Scientist: The target is a MafI family immunity protein from Bacillota: MNMDIILDIAKRIKLPTKDIELIGEYLEYREWGIAFEVLCSAIEYDKIQISLVDYSEIKQIGEYMEMDKELWEVFKI
The starting binder is a nanobody: EVQLVESGGGLVQAGESLRLSCAASGSIEGIPVWGWYRQPPGKQREGVAAISGSGYTAYAESVKGRFAISKANAKNTVYLQMNSLRPEDTAVYYCKVHSRTGDYWGQGTQVTVSS

Modelled complex:
């Protein structure tokens, strides 16, 4: 799985520039977990409306990395 | 507004250890990411270590195995344990927090490692 998809999702759902920059920084260092947590935390706290496709992709990433499902399960649309 | 205050810097001999602290005042919105950065003399500021709200950590290759980042959520404080210090670690060390309201930086603390 290509983890650049985390940055692609962040840009597509229009996260604030500071979040996109931080995500890019950690993807560059191959720190995918921190990048993913930034994405999920921003969606939750800013209450960003996301599509079913975006949710499915985020879920797939989180399951692939075996991360805490509470990071994305709070988004249900 | 969040204010960050670093402490724990100083002058030490090569091979010794230091522990830096960074305490936040004010409310941090959301789940933060904390980072330590450093600016060596005459060089650009560079990332050293980071810790996410969930506890994921990251380190620059030059410090892996020697430095450890940790946090105390109840105190809104992040730490950097720096072991086996080298003259190349000499820099001003900065704390940064990434929050929902933006990025906040401390004023920096000098670490000087003599041979």
């Amino acid at each position: 799985m290509n983890m650049d998809i985390i940055l692609d999702i962040a840009k597509r759902i229009k996260l604030p520039t500071k979040d996109i920059e931080l995500i890019g920084e950690y993807l560059e260092y191959r720190e995918w977990g921190i990048a993913f947590e930034v994405l999920c935390s921003a969606i939750e706290y800013d209450k960003i409306q996301i599509s079913l496709v975006d949710y499915s992709e985020i879920k797939q990433i989180g399951e692939y990395m075996e991360m805490d499902k509470e990071l994305w399960e709070v988004f249900k649309i | 507004e969040v204010q960050l205050v670093e402490s724990g810097g100083g002058l030490v001999q090569a091979g010794e250890s230091l522990r830096l602290s960074c305490a936040a005042s004010g409310s941090i919105e959301g789940i933060p990411v904390w980072g330590w950065y450093r600016q060596p003399p005459g060089k650009q500021r560079e990332g050293v270590a980071a810790i996410s709200g969930s506890g994921y950590t990251a380190y620059a290759e030059s410090v892996k195995g020697r430095f450890a980042i940790s946090k105390a959520n109840a105190k809104n404080t992040v730490y950097l344990q720096m072991n086996s210090l080298r003259p190349e670690d000499t820099a001003v060390y900065y704390c940064k927090v990434h929050s929902r309201t933006g990025d906040y930086w401390g004023q920096g603390t000098q670490v000087t490692v003599s041979s």
Where do they meet?

Colleague: On a mostly helical face of the target, with hydrophobic L22, I34 and V38, aromatic Y26, Y29 and Y45, and charged residues including K18, D19, E25 and E37. Nothing here is measured: structures and outcomes are all computed predictions. Numbering is sequential along each chain. Each step makes swaps in the parent, the best binder so far.

Scientist: Start with A58->R in CDR2, where alanine rests against target E31. Which way does binding move?

Colleague: Downward, in the prediction. The variant has no reliable pose. Arginine could pair with E31, but its charge may suit the neighbouring tyrosines poorly.

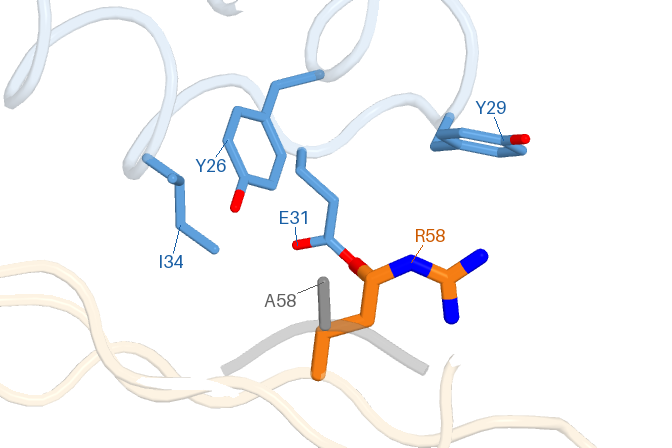
A58->R near target Y26, Y29 and E31, with the old side chain gray, the new one orange and target residues blue. Only one of the repeated predictions is pictured each time, with dashes for its possible hydrogen bonds; the discussion ignores those that don't recur across predictions.

Scientist: Pair A58->R with S52->V, also in CDR2. The serine hydrogen-bonds to target E37. Help, hindrance or neither?

Colleague: A predicted hindrance, again without a settled pose. Valine cannot make that side-chain bond, but A58->R already hurts alone, so valine's share is unclear.

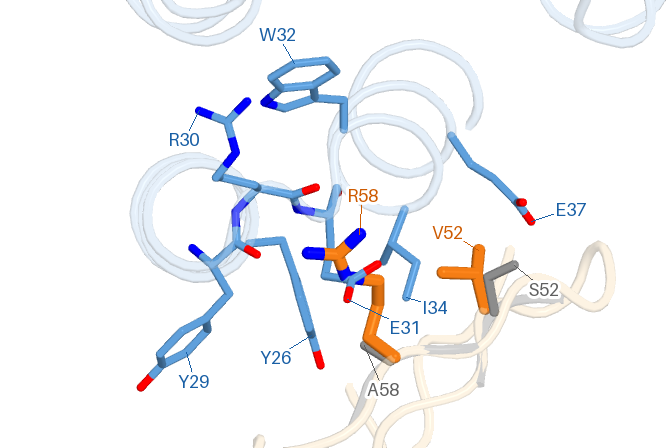
A58->R and S52->V overlaid on the parent's pose, near target Y26, E31 and E37.

Scientist: In CDR1, V33 nestles against target L22, Y26 and I34. Could V33->S boost binding?

Colleague: No, predicted binding falls sharply, and the placement becomes uncertain. A small polar side chain probably covers that hydrophobic patch badly.

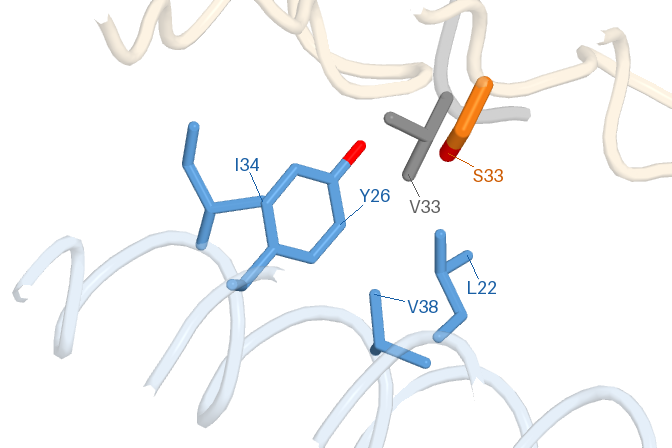
V33->S beside target L22, Y26 and I34.

Scientist: R100 in CDR3 forms salt bridges with target D19 and D46 and lies against A42 and Y45. Is R100->K expected to raise affinity?

Colleague: No, a decrease is expected, with no dependable pose. Positive charge alone is evidently insufficient; lysine may not span both aspartates as arginine does.

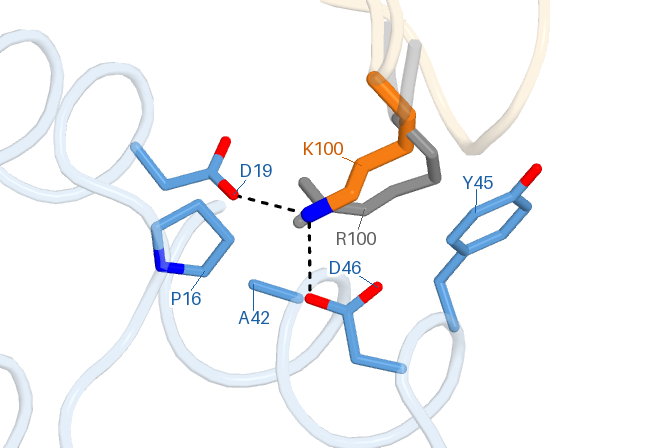
R100->K near target D19, Y45 and D46.

Scientist: Take T57->K in CDR2 with D103->S in CDR3. T57 grazes target E31 and I34, and D103 grazes K18. Improvement or regression?

Colleague: A large predicted regression, leaving no trustworthy pose. Such light contacts explain little, and the two effects can't be separated.

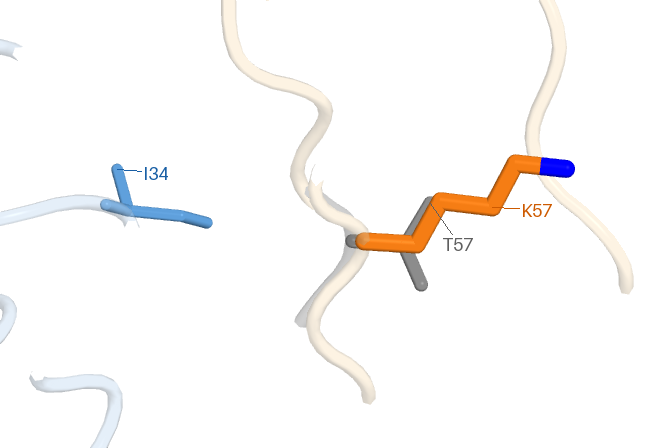
T57->K beside target I34.

Scientist: What direction does binding take with A58->F, replacing the alanine against target E31?

Colleague: Steeply upward, as modelled. Phenylalanine keeps E31 and reaches target Y26 and Y29, probably filling an aromatic corner that alanine leaves open. It joins the parent.

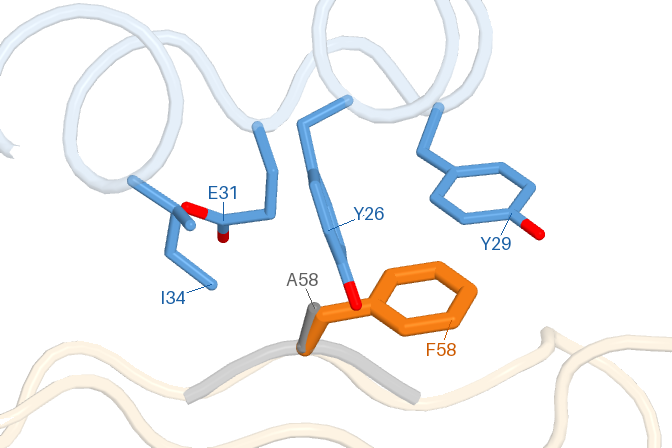
A58->F among target Y26, Y29 and E31.

Scientist: V33 now touches target L22 and I34. Your verdict on V33->Y?

Colleague: A severe hindrance in the prediction, with no clear docking. Tyrosine is probably too bulky. Given the serine result, this spot seems to favor something compact and nonpolar.

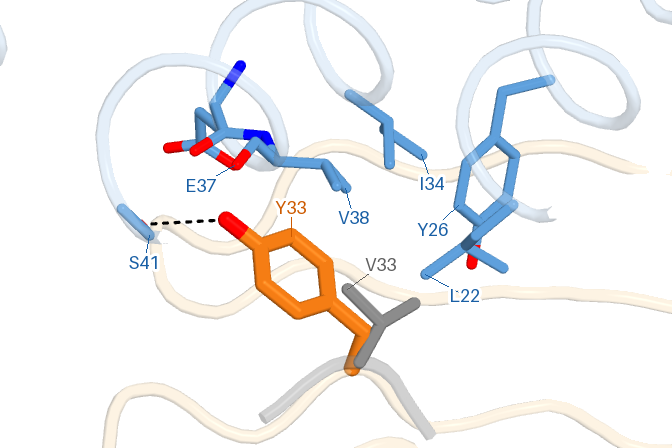
V33->Y near target L22, I34 and V38.

Scientist: P32 in CDR1 has no consistent contact with the target. Could P32->I strengthen binding?

Colleague: Yes, a gain is predicted, and the swap stays. Isoleucine settles against target V38 and S41. That added surface seems to outweigh two losses: binder V33 leaves L22, and binder G53 loses its backbone bond to E37.

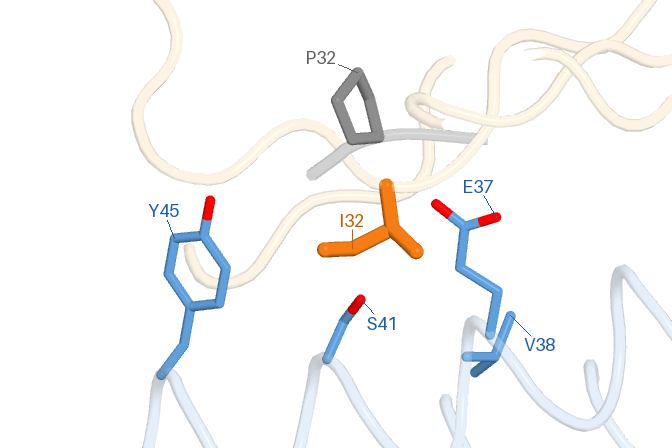
P32->I beside target V38 and S41.

Scientist: Should we expect higher affinity from S52->T, where serine hydrogen-bonds to target E37?

Colleague: No, lower affinity is expected, so serine remains. Threonine keeps the bond and touches target I34, but binder V33 loses I34. The extra methyl may crowd a tight spot.

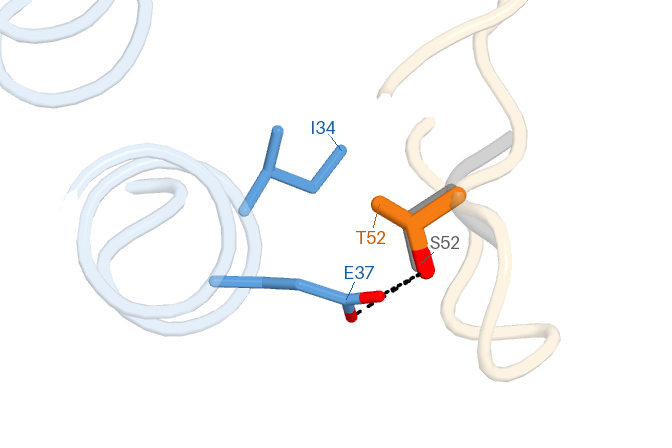
S52->T beside target I34 and E37.

Scientist: F58 sits against target Y26, Y29 and E31. Does F58->L improve on the parent or regress?

Colleague: It regresses badly in the prediction, and the pose is no longer secure. Hydrophobicity alone seems inadequate; the flat ring probably matters.

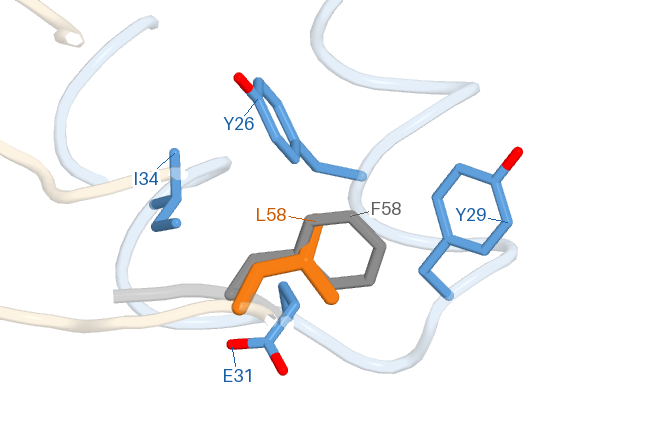
F58->L among target Y26, Y29 and E31.

Scientist: D103 currently leans on target K18. Which way does D103->T send binding?

Colleague: Far downward, as computed. Threonine only brushes K18. Binder K96 gains a salt bridge to target E25 and binder S99 a backbone bond to K18, but binder R100 now sits near K18, positive against positive. The aspartate may have been tempering that repulsion.

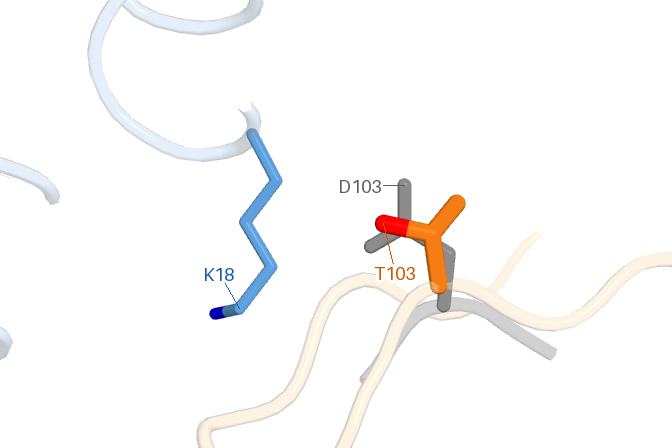
D103->T beside target K18.

Scientist: Consider G30->D with V33->I, both in CDR1. G30 skims target Y45, and V33 contacts I34. Help or hindrance?

Colleague: A major predicted hindrance. Aspartate finds no lasting partner. Isoleucine touches target I34 and V38, but binder Y37 loses its packing against E25, and D103 against K18. The binder may shift, though neither swap can be singled out.

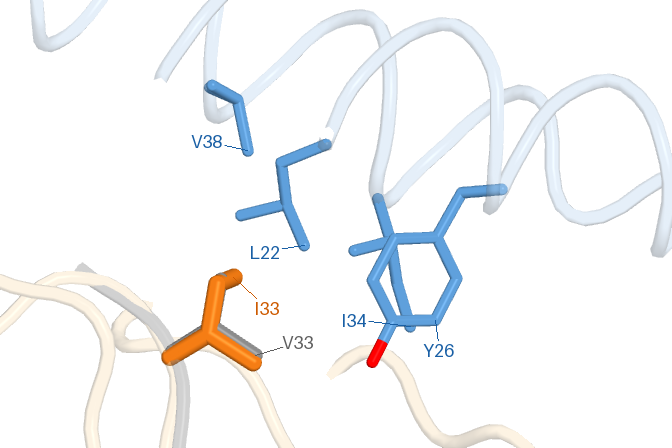
V33->I near target L22, I34 and V38.

Scientist: Could S52->E with D103->S boost binding? S52 bonds to target E37, and D103 rests against K18.

Colleague: No, a steep drop is predicted, with no credible pose. Glutamate would face another acid, and serine removes the charge beside K18. Either or both could be responsible.

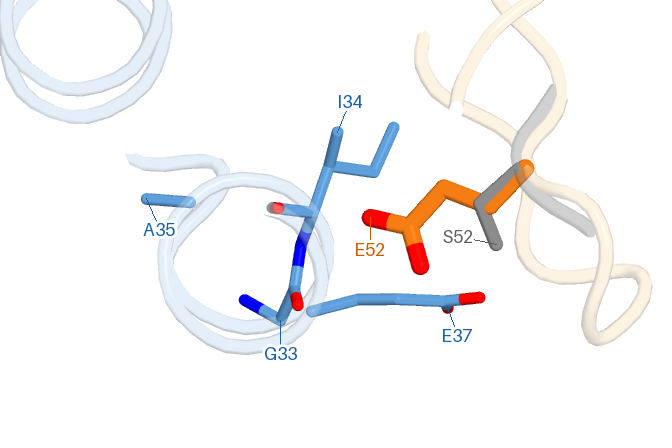
S52->E overlaid on the parent's pose, near target I34 and E37.

Scientist: Is G30->A, at the glycine skimming target Y45, expected to increase affinity?

Colleague: No real change is expected, so the parent stands. Alanine meets Y45 more fully, while binder D103 slips from K18, perhaps cancelling the gain.

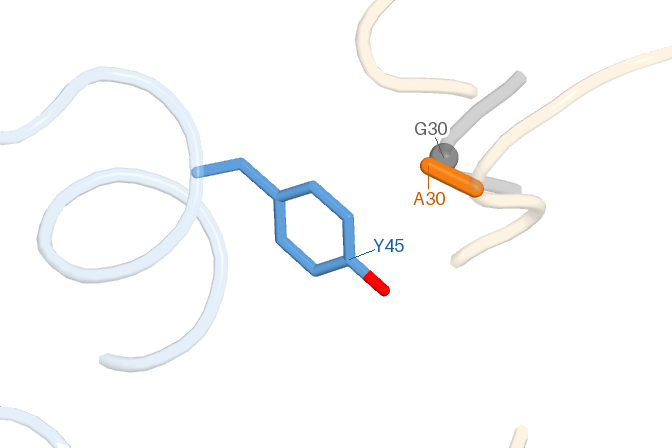
G30->A beside target Y45.

Scientist: Now S54->K in CDR2 with R100->G. S54 bonds to target E37 through backbone and side chain. R100 bridges D19 and D46 and touches A42 and Y45. Improvement or regression?

Colleague: A predicted improvement, and both swaps carry forward. K54 keeps the backbone bond, lies along target E37, D68 and L71, and forms salt bridges with D68 and E70. Glycine gives up arginine's contacts, but binder G100 and S99 now make backbone bonds to K18. Binder G53 regains E37, while V33 loses I34 and D103 loses K18. Lysine plausibly suits the acidic patch, and glycine may let CDR3 settle differently, but the credit belongs to the pair.

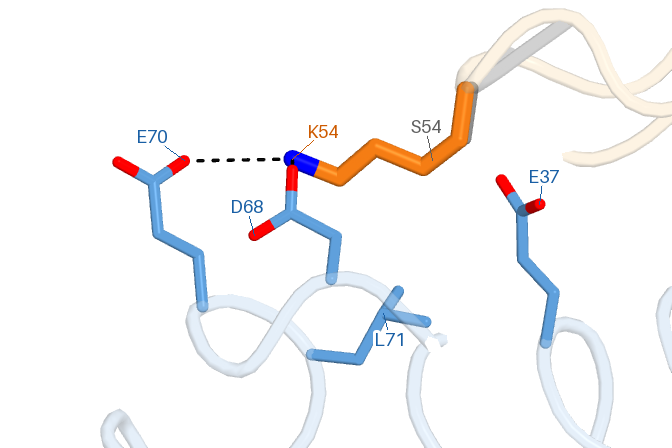
S54->K near target E37, D68, E70 and L71.

Scientist: A50 in CDR2 lies against target Y26. What direction does A50->M give?

Colleague: Strongly downward, by prediction, with no well-defined pose. There is probably no room for a long side chain against that ring.

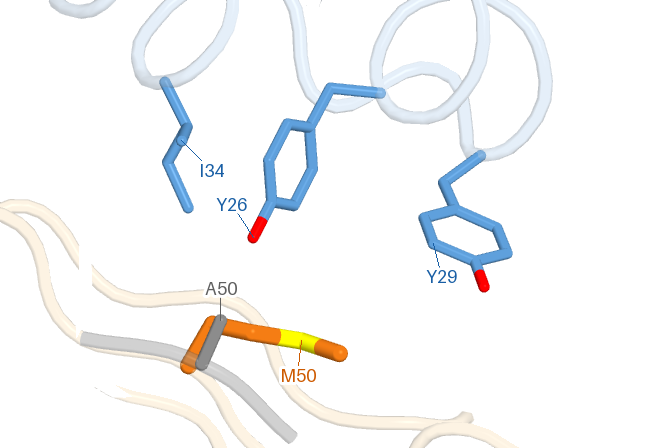
A50->M near target Y26, Y29 and I34.

Scientist: G102 in CDR3 just grazes target K18. What's the verdict on G102->V?

Colleague: A large predicted hindrance. Valine makes no stable contact. Binder V33 regains target L22 and binder T101 meets P16, but S99 and G100 lose their backbone bonds to K18. The loop's shape may depend on glycine's flexibility.

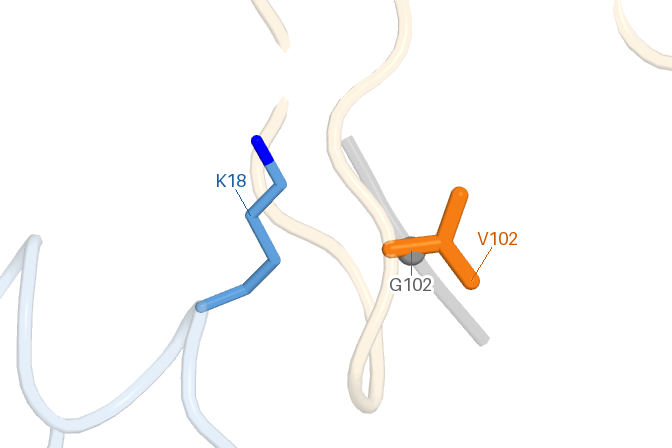
G102->V near target K18.

Scientist: Could F58->L and D103->T together boost this parent? F58 contacts target Y26, Y29 and E31, and D103 only brushes K18.

Colleague: No, modelled binding weakens greatly. Leucine keeps all three partners, threonine still brushes K18, and binder V33 gains Y26, so the contacts don't explain it. Each swap also hurt separately in an earlier parent.

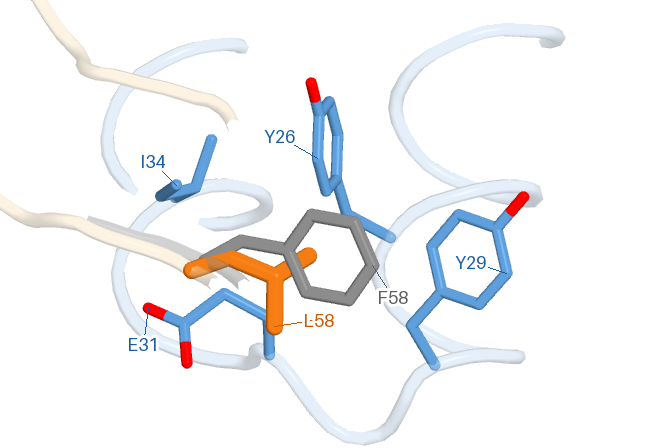
F58->L among target Y26, Y29 and E31.

Scientist: H98 in CDR3 touches target K18, D19 and L22 and hydrogen-bonds to D19. Would you expect H98->L to increase affinity?

Colleague: No, a large decrease is expected. Leucine touches K18, L22 and V38 but loses D19. Binder V33 gains L22 and T101 gains Y45, while K54 loses its packing against D68. The added nonpolar contact apparently can't replace histidine's hydrogen bond.

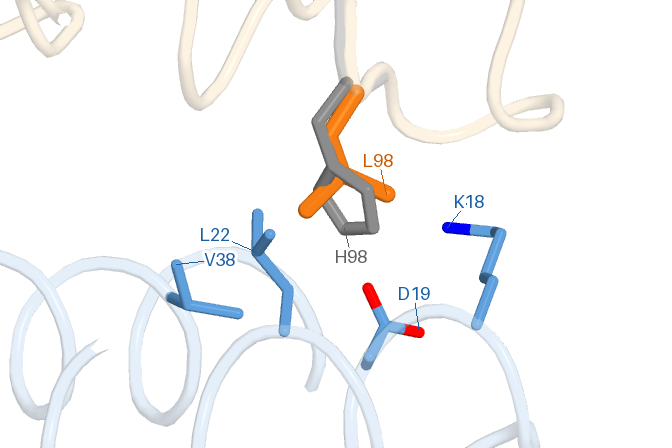
H98->L among target K18, D19, L22 and V38.

Scientist: Which design comes out best?

Colleague: The one carrying P32->I, S54->K, A58->F and R100->G. Its predicted binding is far better than the start's, with a confidently modelled interface. Its sequence is: EVQLVESGGGLVQAGESLRLSCAASGSIEGIIVWGWYRQPPGKQREGVAAISGKGYTFYAESVKGRFAISKANAKNTVYLQMNSLRPEDTAVYYCKVHSGTGDYWGQGTQVTVSS

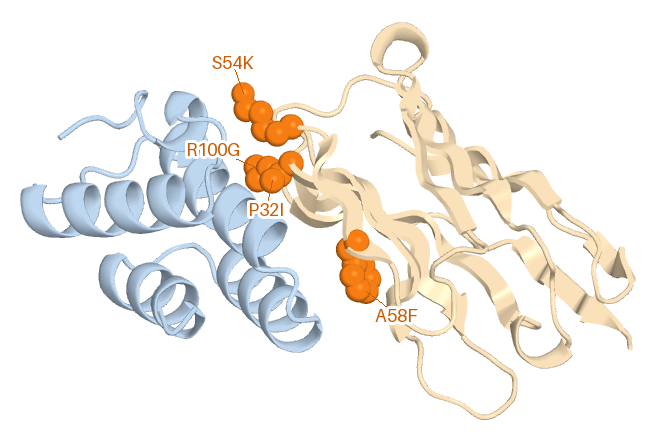
The final complex, with the target pale blue, the binder pale orange and the changed side chains as orange spheres.

Scientist: So what does this target want from a binder?

Colleague: The predictions favor phenylalanine at binder position 58 against target Y26 and Y29, and a branched hydrophobic residue at 32 against V38 and S41. They favor a small serine at 52 bonding to target E37, and histidine at 98 bonding to D19. Lysine at 54, facing target D68 and E70, is favored together with glycine at 100, whose backbone joins that of S99 in holding K18. Binder Y37 on target E25 and Y56 on M67 complete the interface, though neither is varied.

They also favor keeping binder V33, A50, G102 and D103, even where their contacts look modest. What they disfavor is extra bulk at 33, 50, 52 or 102, serine at 33, arginine or leucine at 58, and giving up the polar side chains at 98 and 103 for leucine and threonine respectively.